Engineer: The target is an SDR family oxidoreductase from Pseudomonadota, possibly one domain of it: MHGLLKAGASDEQPAKVINIASIDGLRLNPWETYSYQASKAAVINLTKRLAARLVKDGILVTGIAPGAFASEMNKAARDLGDIVGQHVPAGRIGNDEDMAGVAIYLASRAGNYVVGETIAVDGGVVHAFLTESWEVDPSGAH

The starting design is a 64-residue minibinder: MSILDLLKPDPDDDPDVDQVVLIIDDAAAAMDEDGYWPAVKILIKYDDDGRITDVRTKPRKVKL

Predicted complex (target, then binder):
Amino acid sequence: MHGLLKAGASDEQPAKVINIASIDGLRLNPWETYSYQASKAAVINLTKRLAARLVKDGILVTGIAPGAFASEMNKAARDLGDIVGQHVPAGRIGNDEDMAGVAIYLASRAGNYVVGETIAVDGGVVHAFLTESWEVDPSGAH
Amino acid sequence: MSILDLLKPDPDDDPDVDQVVLIIDDAAAAMDEDGYWPAVKILIKYDDDGRITDVRTKPRKVKL
Repeated sequence: MHGLLKAGASDEQPAKVINIASIDGLRLNPWETYSYQASKAAVINLTKRLAARLVKDGILVTGIAPGAFASEMNKAARDLGDIVGQHVPAGRIGNDEDMAGVAIYLASRAGNYVVGETIAVDGGVVHAFLTESWEVDPSGAH
Repeated sequence: MSILDLLKPDPDDDPDVDQVVLIIDDAAAAMDEDGYWPAVKILIKYDDDGRITDVRTKPRKVKL
């Protein structure tokens, strides 16, 4: 078994497994979809467990957690991309080049020290989102 | 097929492949009735400078 797996990892290019998760496993969404949200968090943790099992075999496991992308919308929904983009900190939804770039990084030699990590590719929705403040500005300026 | 089975050499694959990448689409929630998720097996060749010279893709299913 191990010899066959390492054939795909020969020549200092380890084999790669990239799980396409969802930002719904990293942040809360407002819908009453408890089992769905729990399953998406579970996929992110499973990526870590698979990574731990497979790293000694020269197989590097990572994940991508996409936000809103045009390729996941039908034609009618593409007209809504500008509206959805206004709610994204980066000001737009993702495109095919955004997804390709992270996948290439993870698959290439540049990603050979990234193991078990899931990268949010979402224009900042998970990690760079500021809500409107209902609190008084501490400076008093408003 | 398991992840390990999918990473095995396939008799129909080019034997000079330098890297295998498996992309599993867990977010699509497209698990079929037998418990398999859609996946893409990607076969990559590199030149001596580390630049990609060939990419082939094959649709697959995987059971996690």

Where do they meet?

Analyst: The binder's first strand pairs with the target's strand at K16 to I20. Its first helix rests against target A15, L50 and I59, and its Q19 reaches target Q13, P14 and A107. All structures and binding effects here come from computation, with nothing measured.

Engineer: Trial 1 makes three mutations in the binder: K8W, P9V and Y46K. Loop residues K8 and P9 lie against target L4, and Y46, on the second strand, against target Q13.

Analyst: Predicted binding is unchanged. W8 touches target G3 and L4, V9 touches target A7, and K46 hydrogen-bonds to target Q13, apparently an even exchange. The starting design remains the baseline.

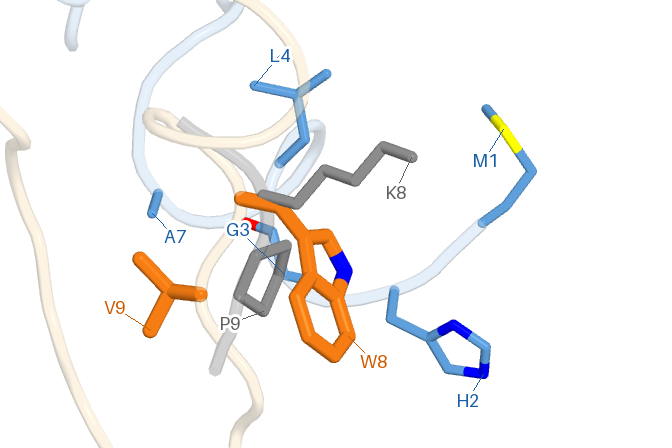
K8W and P9V near target G3, L4 and A7, with old side chains gray, new ones orange and target residues blue. The close-ups each come from a single predicted structure, whose polar contacts are dashed; the discussion ignores those that don't recur across predictions.

Engineer: Trial 2 combines L7I, D25E and Y46F. Helix residue L7 contacts target A15 and I59, D25 grazes target I20, and Y46 meets target Q13.

Analyst: Predicted affinity falls, and the binder has no reliable placement. Isoleucine's early branch may fit poorly where leucine sat, but any of the three could be responsible.

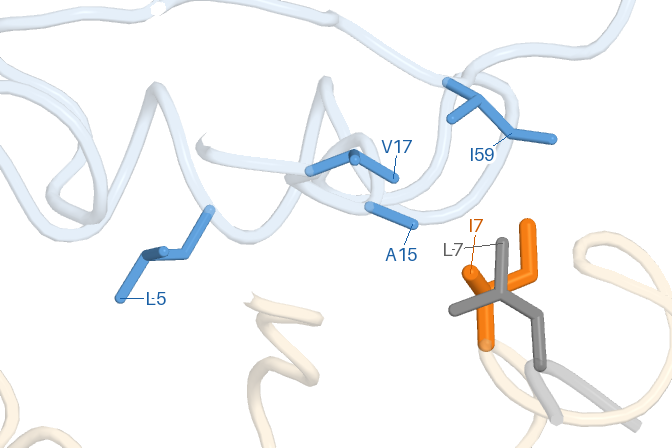
L7I with target A15, V17 and I59.

Engineer: Trial 3 tries L4Y, Q19N and D25S. Binder L4 skims target L54 and I59, and D25 skims target I20. Q19 lies on target Q13 and hydrogen-bonds to the backbone of target P14 and A107.

Analyst: The set is expected to hurt, leaving the binding position uncertain. Asparagine is one carbon shorter than glutamine and may not reach both backbone partners, though its effect isn't isolated.

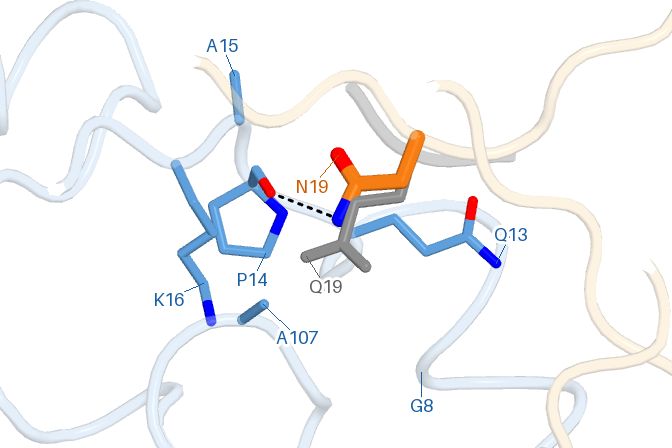
Q19N with target Q13, P14 and A107.

Engineer: Trial 4 has I3K, L4D and V20L. On the helix, I3 contacts target L50 and L4 brushes target L54 and I59. V20 pairs its backbone with target K16.

Analyst: Predicted binding is reduced, with no dependable model of the complex. Putting two charges against a hydrophobic patch is a plausible cause, although V20L may contribute.

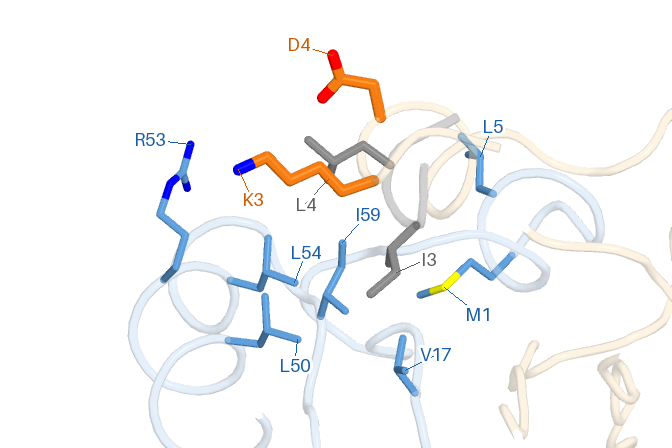
I3K and L4D facing target L50, L54 and I59.

Engineer: Trial 5 is Y46W alone, replacing the tyrosine that rests on target Q13.

Analyst: This is predicted to boost binding. W46 keeps that contact and adds target S108, so the larger indole probably covers surface that tyrosine misses. This design becomes the baseline.

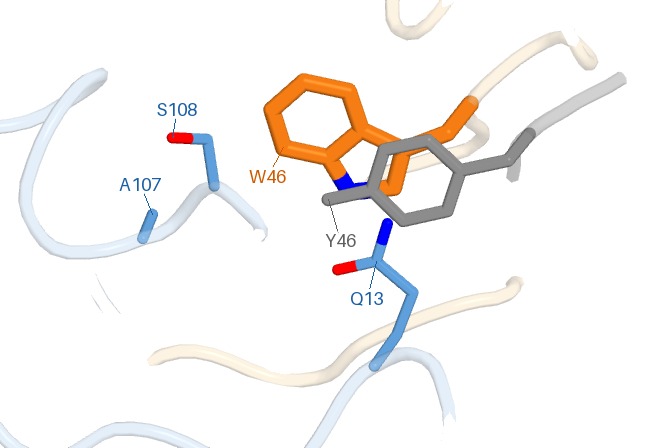
Y46W beside target Q13, A107 and S108.

Engineer: What about I44L in trial 6? I44, on the second strand, has no consistent target contact.

Analyst: Predicted affinity holds level. L44 just reaches target A107, while binder D26 loses a contact with target N19. The swap seems too peripheral to matter and isn't kept.

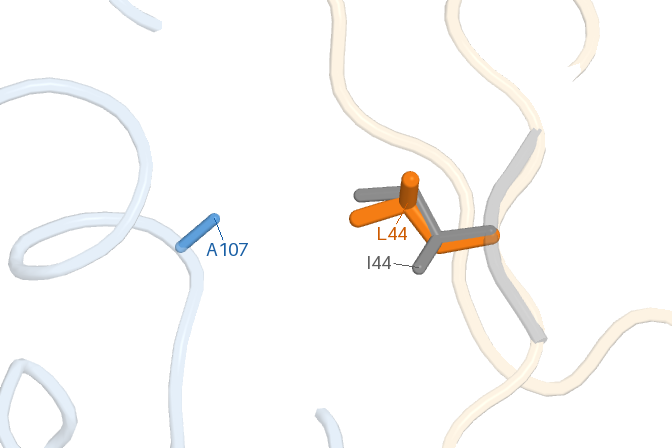
I44L near target A107.

Engineer: Trial 7 is V21A. That valine is on the pairing strand, against target K16 and I18.

Analyst: Predicted affinity falls sharply, and no convincing complex emerges. Alanine removes two methyl groups and favors strands less, so it probably weakens both the packing and the strand itself.

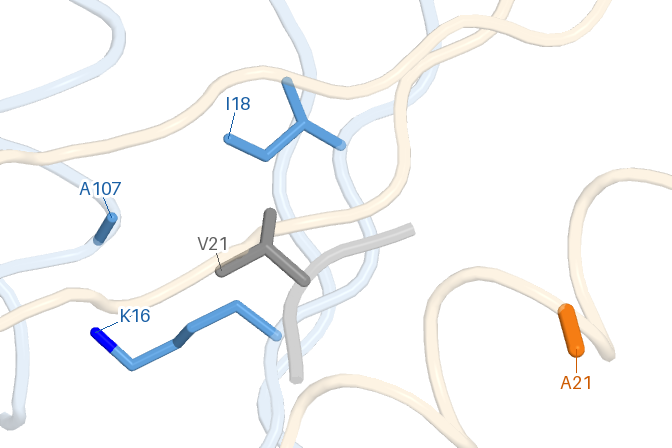
V21A laid onto the earlier design's pose, with target K16, I18 and A107.

Engineer: Trial 8 changes the same strand with D18S, V20T and I23V. D18 grazes target Q13, V20 bonds to the backbone of target K16, and I23 sits on target I20.

Analyst: Predicted binding is unchanged, so the baseline stands. T20 and V23 keep those contacts, and S18 lightly touches target E12 and Q13. Threonine and valine are both beta-branched, which likely preserves the strand.

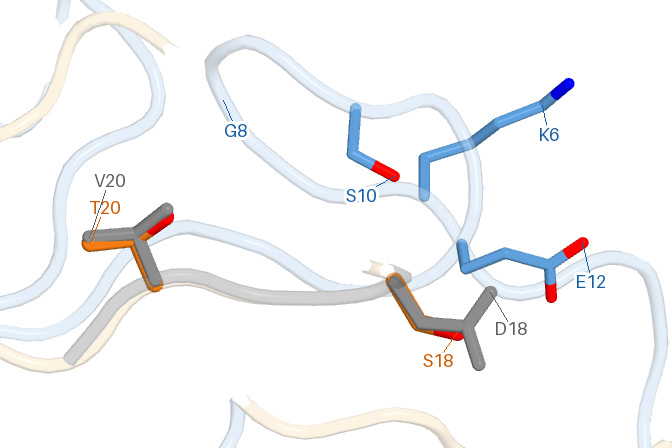
V20T and D18S near target K6, G8, S10 and E12.

Engineer: Trial 9 is L64F, at the binder's C-terminus, where leucine just brushes target L46 and L50.

Analyst: It is expected to neither help nor hurt. F64 settles more fully on both leucines, so contacts alone don't explain the result. The mutation is left out.

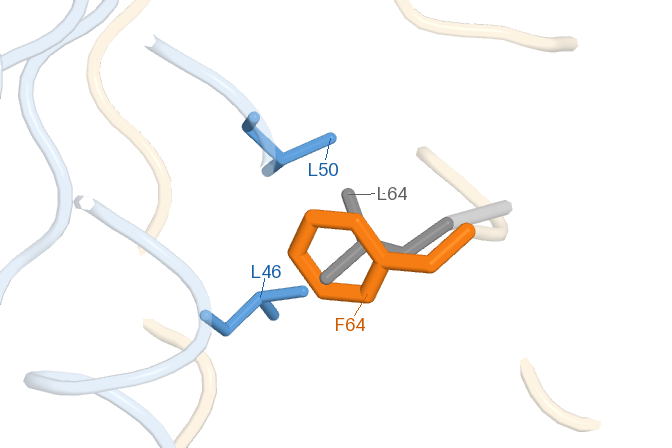
L64F with target L46 and L50.

Engineer: Trial 10 brings I3F, Q19F and L22V. I3 lies on target L50 and L54, Q19 bonds to the backbone of target P14 and A107, and L22 pairs with target K16 and I18.

Analyst: Predicted binding is greatly reduced, and the binder's placement is unresolved. Phenylalanine cannot make Q19's side-chain hydrogen bonds, which makes Q19F a suspect, but the other two mutations also alter interface residues.

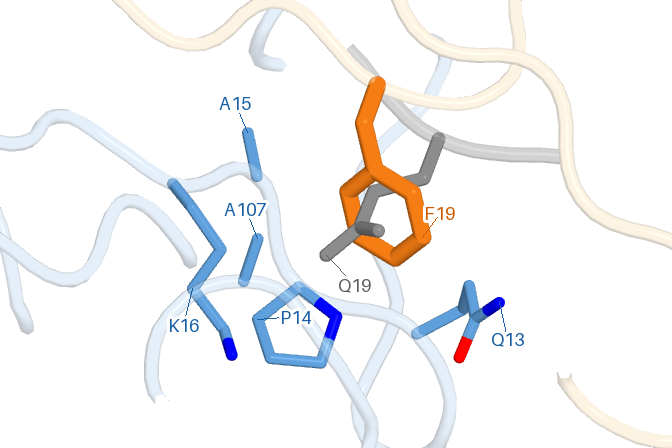
Q19F with target Q13, P14 and A107.

Engineer: Trial 11 pairs A27D with I42V. A27, in the loop after the pairing strand, only grazes target K40. I42, on the second strand, makes no lasting target contact.

Analyst: Predicted binding is improved. D27 hydrogen-bonds to target S39 and lies against target K40, while V42 stays off the interface. A carboxylate suits a hydroxyl and a nearby positive charge, so A27D is the likelier cause, though it isn't tested alone. Both join the baseline.

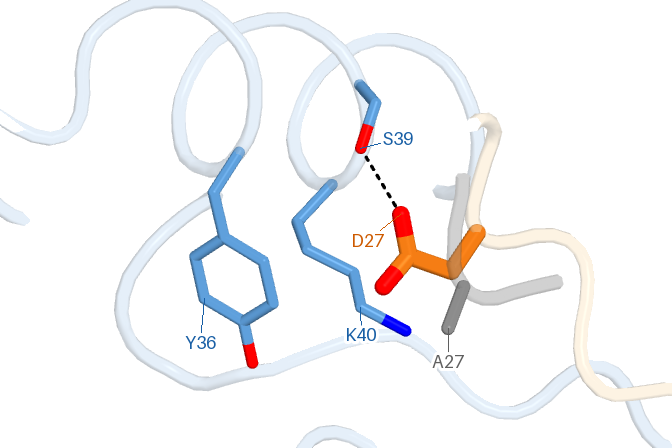
A27D with target Y36, S39 and K40.

Engineer: Trial 12 is Q19Y by itself, replacing the glutamine that touches target Q13 and bonds to target P14 and A107.

Analyst: This is predicted to diminish binding severely, with no trustworthy pose. Tyrosine can hydrogen-bond, but its rigid ring probably cannot reproduce the way a slim amide bridges two stretches of target backbone.

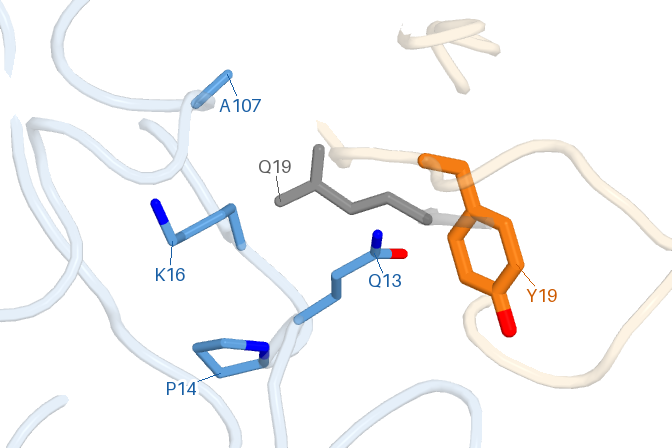
Q19Y with target Q13, P14, K16 and A107.

Engineer: In trial 13, L4T replaces the helix leucine that lightly touches target L54, D57 and I59.

Analyst: Predicted affinity stays about the same, as does the baseline. T4 still skims target L54 and I59, though binder D27 no longer rests on target K40. Position 4 appears to be at the rim, where a large hydrophobic group is dispensable.

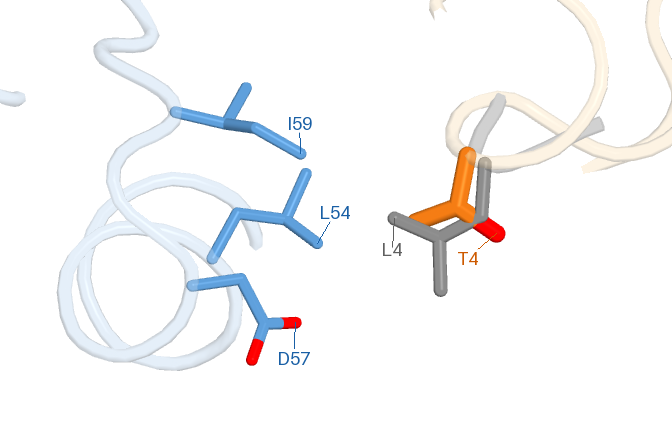
L4T near target L54, D57 and I59.

Engineer: Trial 14 combines P9A, Q19S and W46Y. P9 contacts target A7, Q19 makes its two hydrogen bonds to the target backbone, and W46 covers target Q13 and S108.

Analyst: Together they are expected to hurt badly, and the complex is no longer modelled with confidence. W46Y undoes an earlier gain, and serine is probably too short to stand in for Q19. Their shares can't be separated.

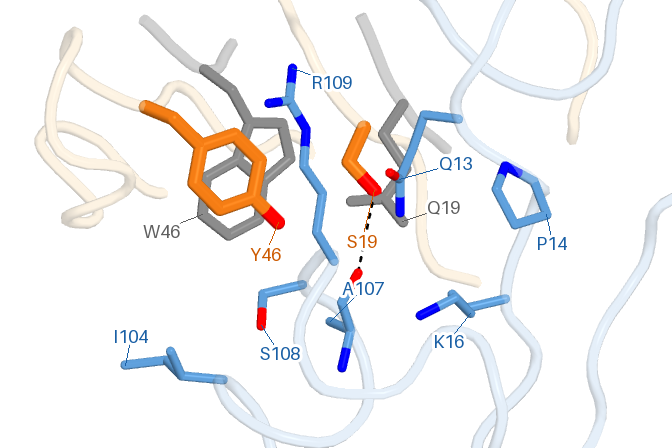
Q19S and W46Y with target Q13, P14, A107 and S108.

Engineer: Trial 15 makes V17A, I23S and A28N. Loop residues V17 and A28 graze target A7 and S39 respectively, and I23 sits on target I20.

Analyst: Predicted affinity drops steeply, with no clear binding position. Valine was tolerated at 23, whereas serine gives up both hydrophobic bulk and branching. That may explain it, though the loop mutations aren't ruled out.

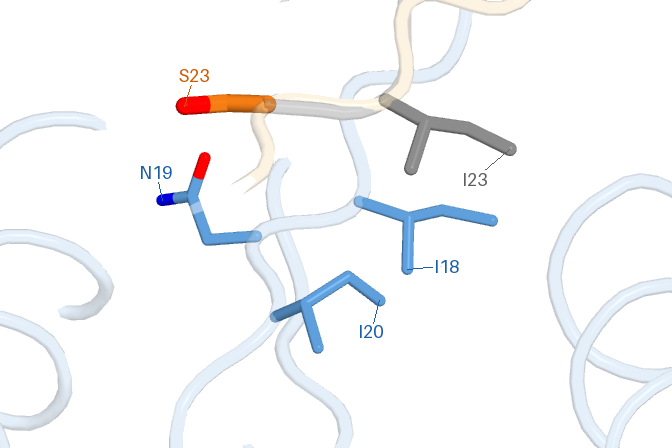
I23S with target I18, N19 and I20.

Engineer: Trial 16 is W37F, on the second strand, where tryptophan has no regular target contact.

Analyst: Predicted binding is unchanged. F37 makes none either, so either ring seems to serve, and the baseline keeps W37.

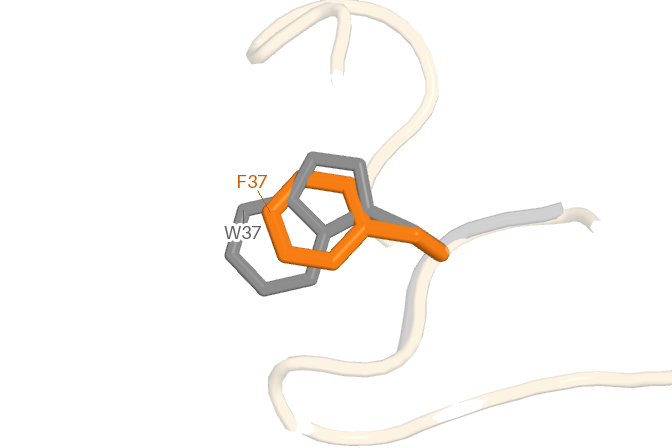
W37F, with no target residue close enough to draw.

Engineer: Trial 17 tries L4Y with D47E. L4 brushes target L54, D57 and I59, while loop residue D47 has no stable contact.

Analyst: Predicted affinity neither rises nor falls, and neither mutation is kept. Y4 lies against all three and hydrogen-bonds to target D57, while E47 stays clear. Those added contacts bring no evident gain, but they suggest L4Y wasn't the problem in trial 3.

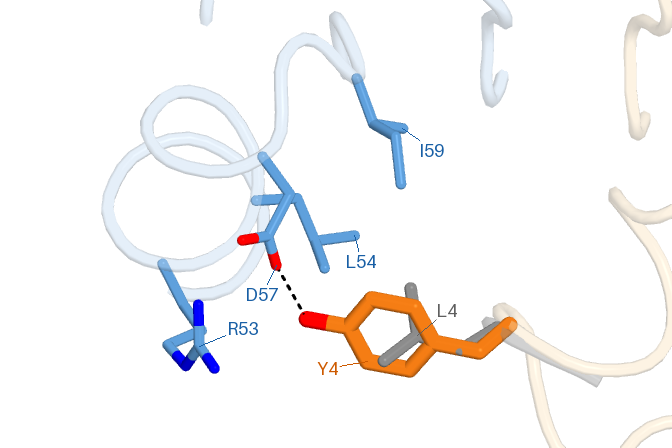
L4Y with target R53, L54, D57 and I59.

Engineer: Trial 18 combines D26P, W37F and I44L. D26, just past the pairing strand, rests on target N19 and V43. W37 is off the interface, and I44 grazes target A107.

Analyst: Predicted affinity rises, and all three carry forward. P26 keeps both contacts and adds target L46, while positions 37 and 44 contact the target as before. W37F and I44L were each neutral alone on earlier baselines, which points to D26P. Proline probably suits this largely hydrophobic spot better than a charge, and may stiffen the loop.

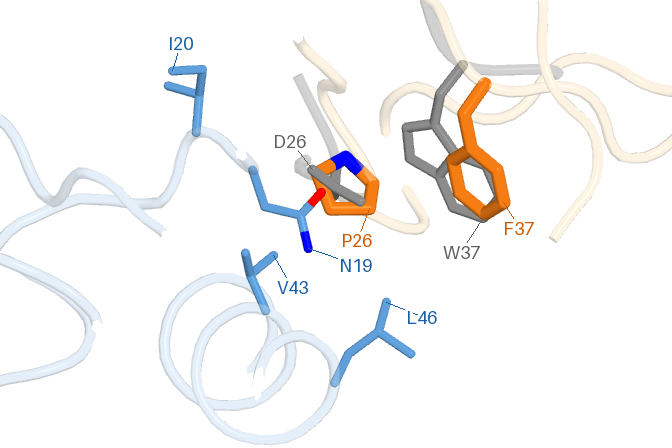
D26P and W37F, with target N19, I20, V43 and L46.

Engineer: Which design is best overall?

Analyst: The one from trial 18, carrying D26P, A27D, W37F, I42V, I44L and Y46W: MSILDLLKPDPDDDPDVDQVVLIIDPDAAAMDEDGYFPAVKVLLKWDDDGRITDVRTKPRKVKL

Its predicted binding is greatly improved over the start, and its interface is confidently modelled. D27 now forms a salt bridge with target K40, W46 also touches target A107, and binder I52 meets target I104.

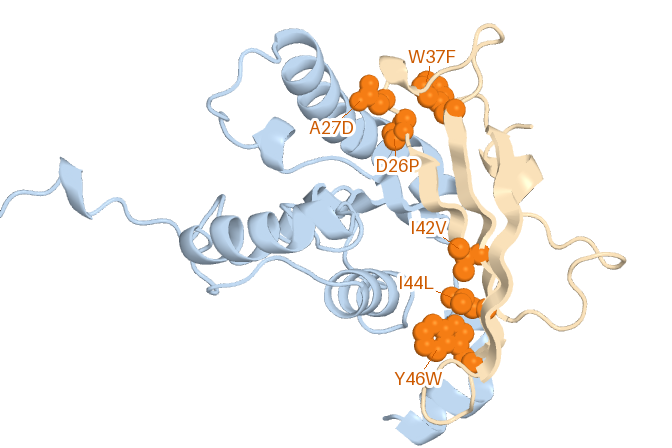
The final complex, with the target pale blue, the binder pale orange and side chains that differ from the start as orange spheres.

Engineer: So what does this target want from a binder?

Analyst: The predictions favor a strand that pairs through binder positions 20, 22 and 24 with target K16, I18 and I20, with branched hydrophobic side chains at 21 and 23. They favor glutamine at 19, bonding to the backbone of target P14 and A107, and tryptophan at 46, over target Q13 and S108. In the loop after the pairing strand, they point to proline at 26 against target V43 and L46, and aspartate at 27 beside target S39 and K40. The helix's I3 and L7 are best left covering target L50, L54, A15 and I59, though that evidence comes from combined mutations.

Avoid trimming V21 to alanine or replacing Q19, since every variant that does so has lower predicted affinity. Be wary of charge on the helix's hydrophobic face and of a small polar residue at 23. Extra contacts at positions 4 and 64 bring no predicted benefit.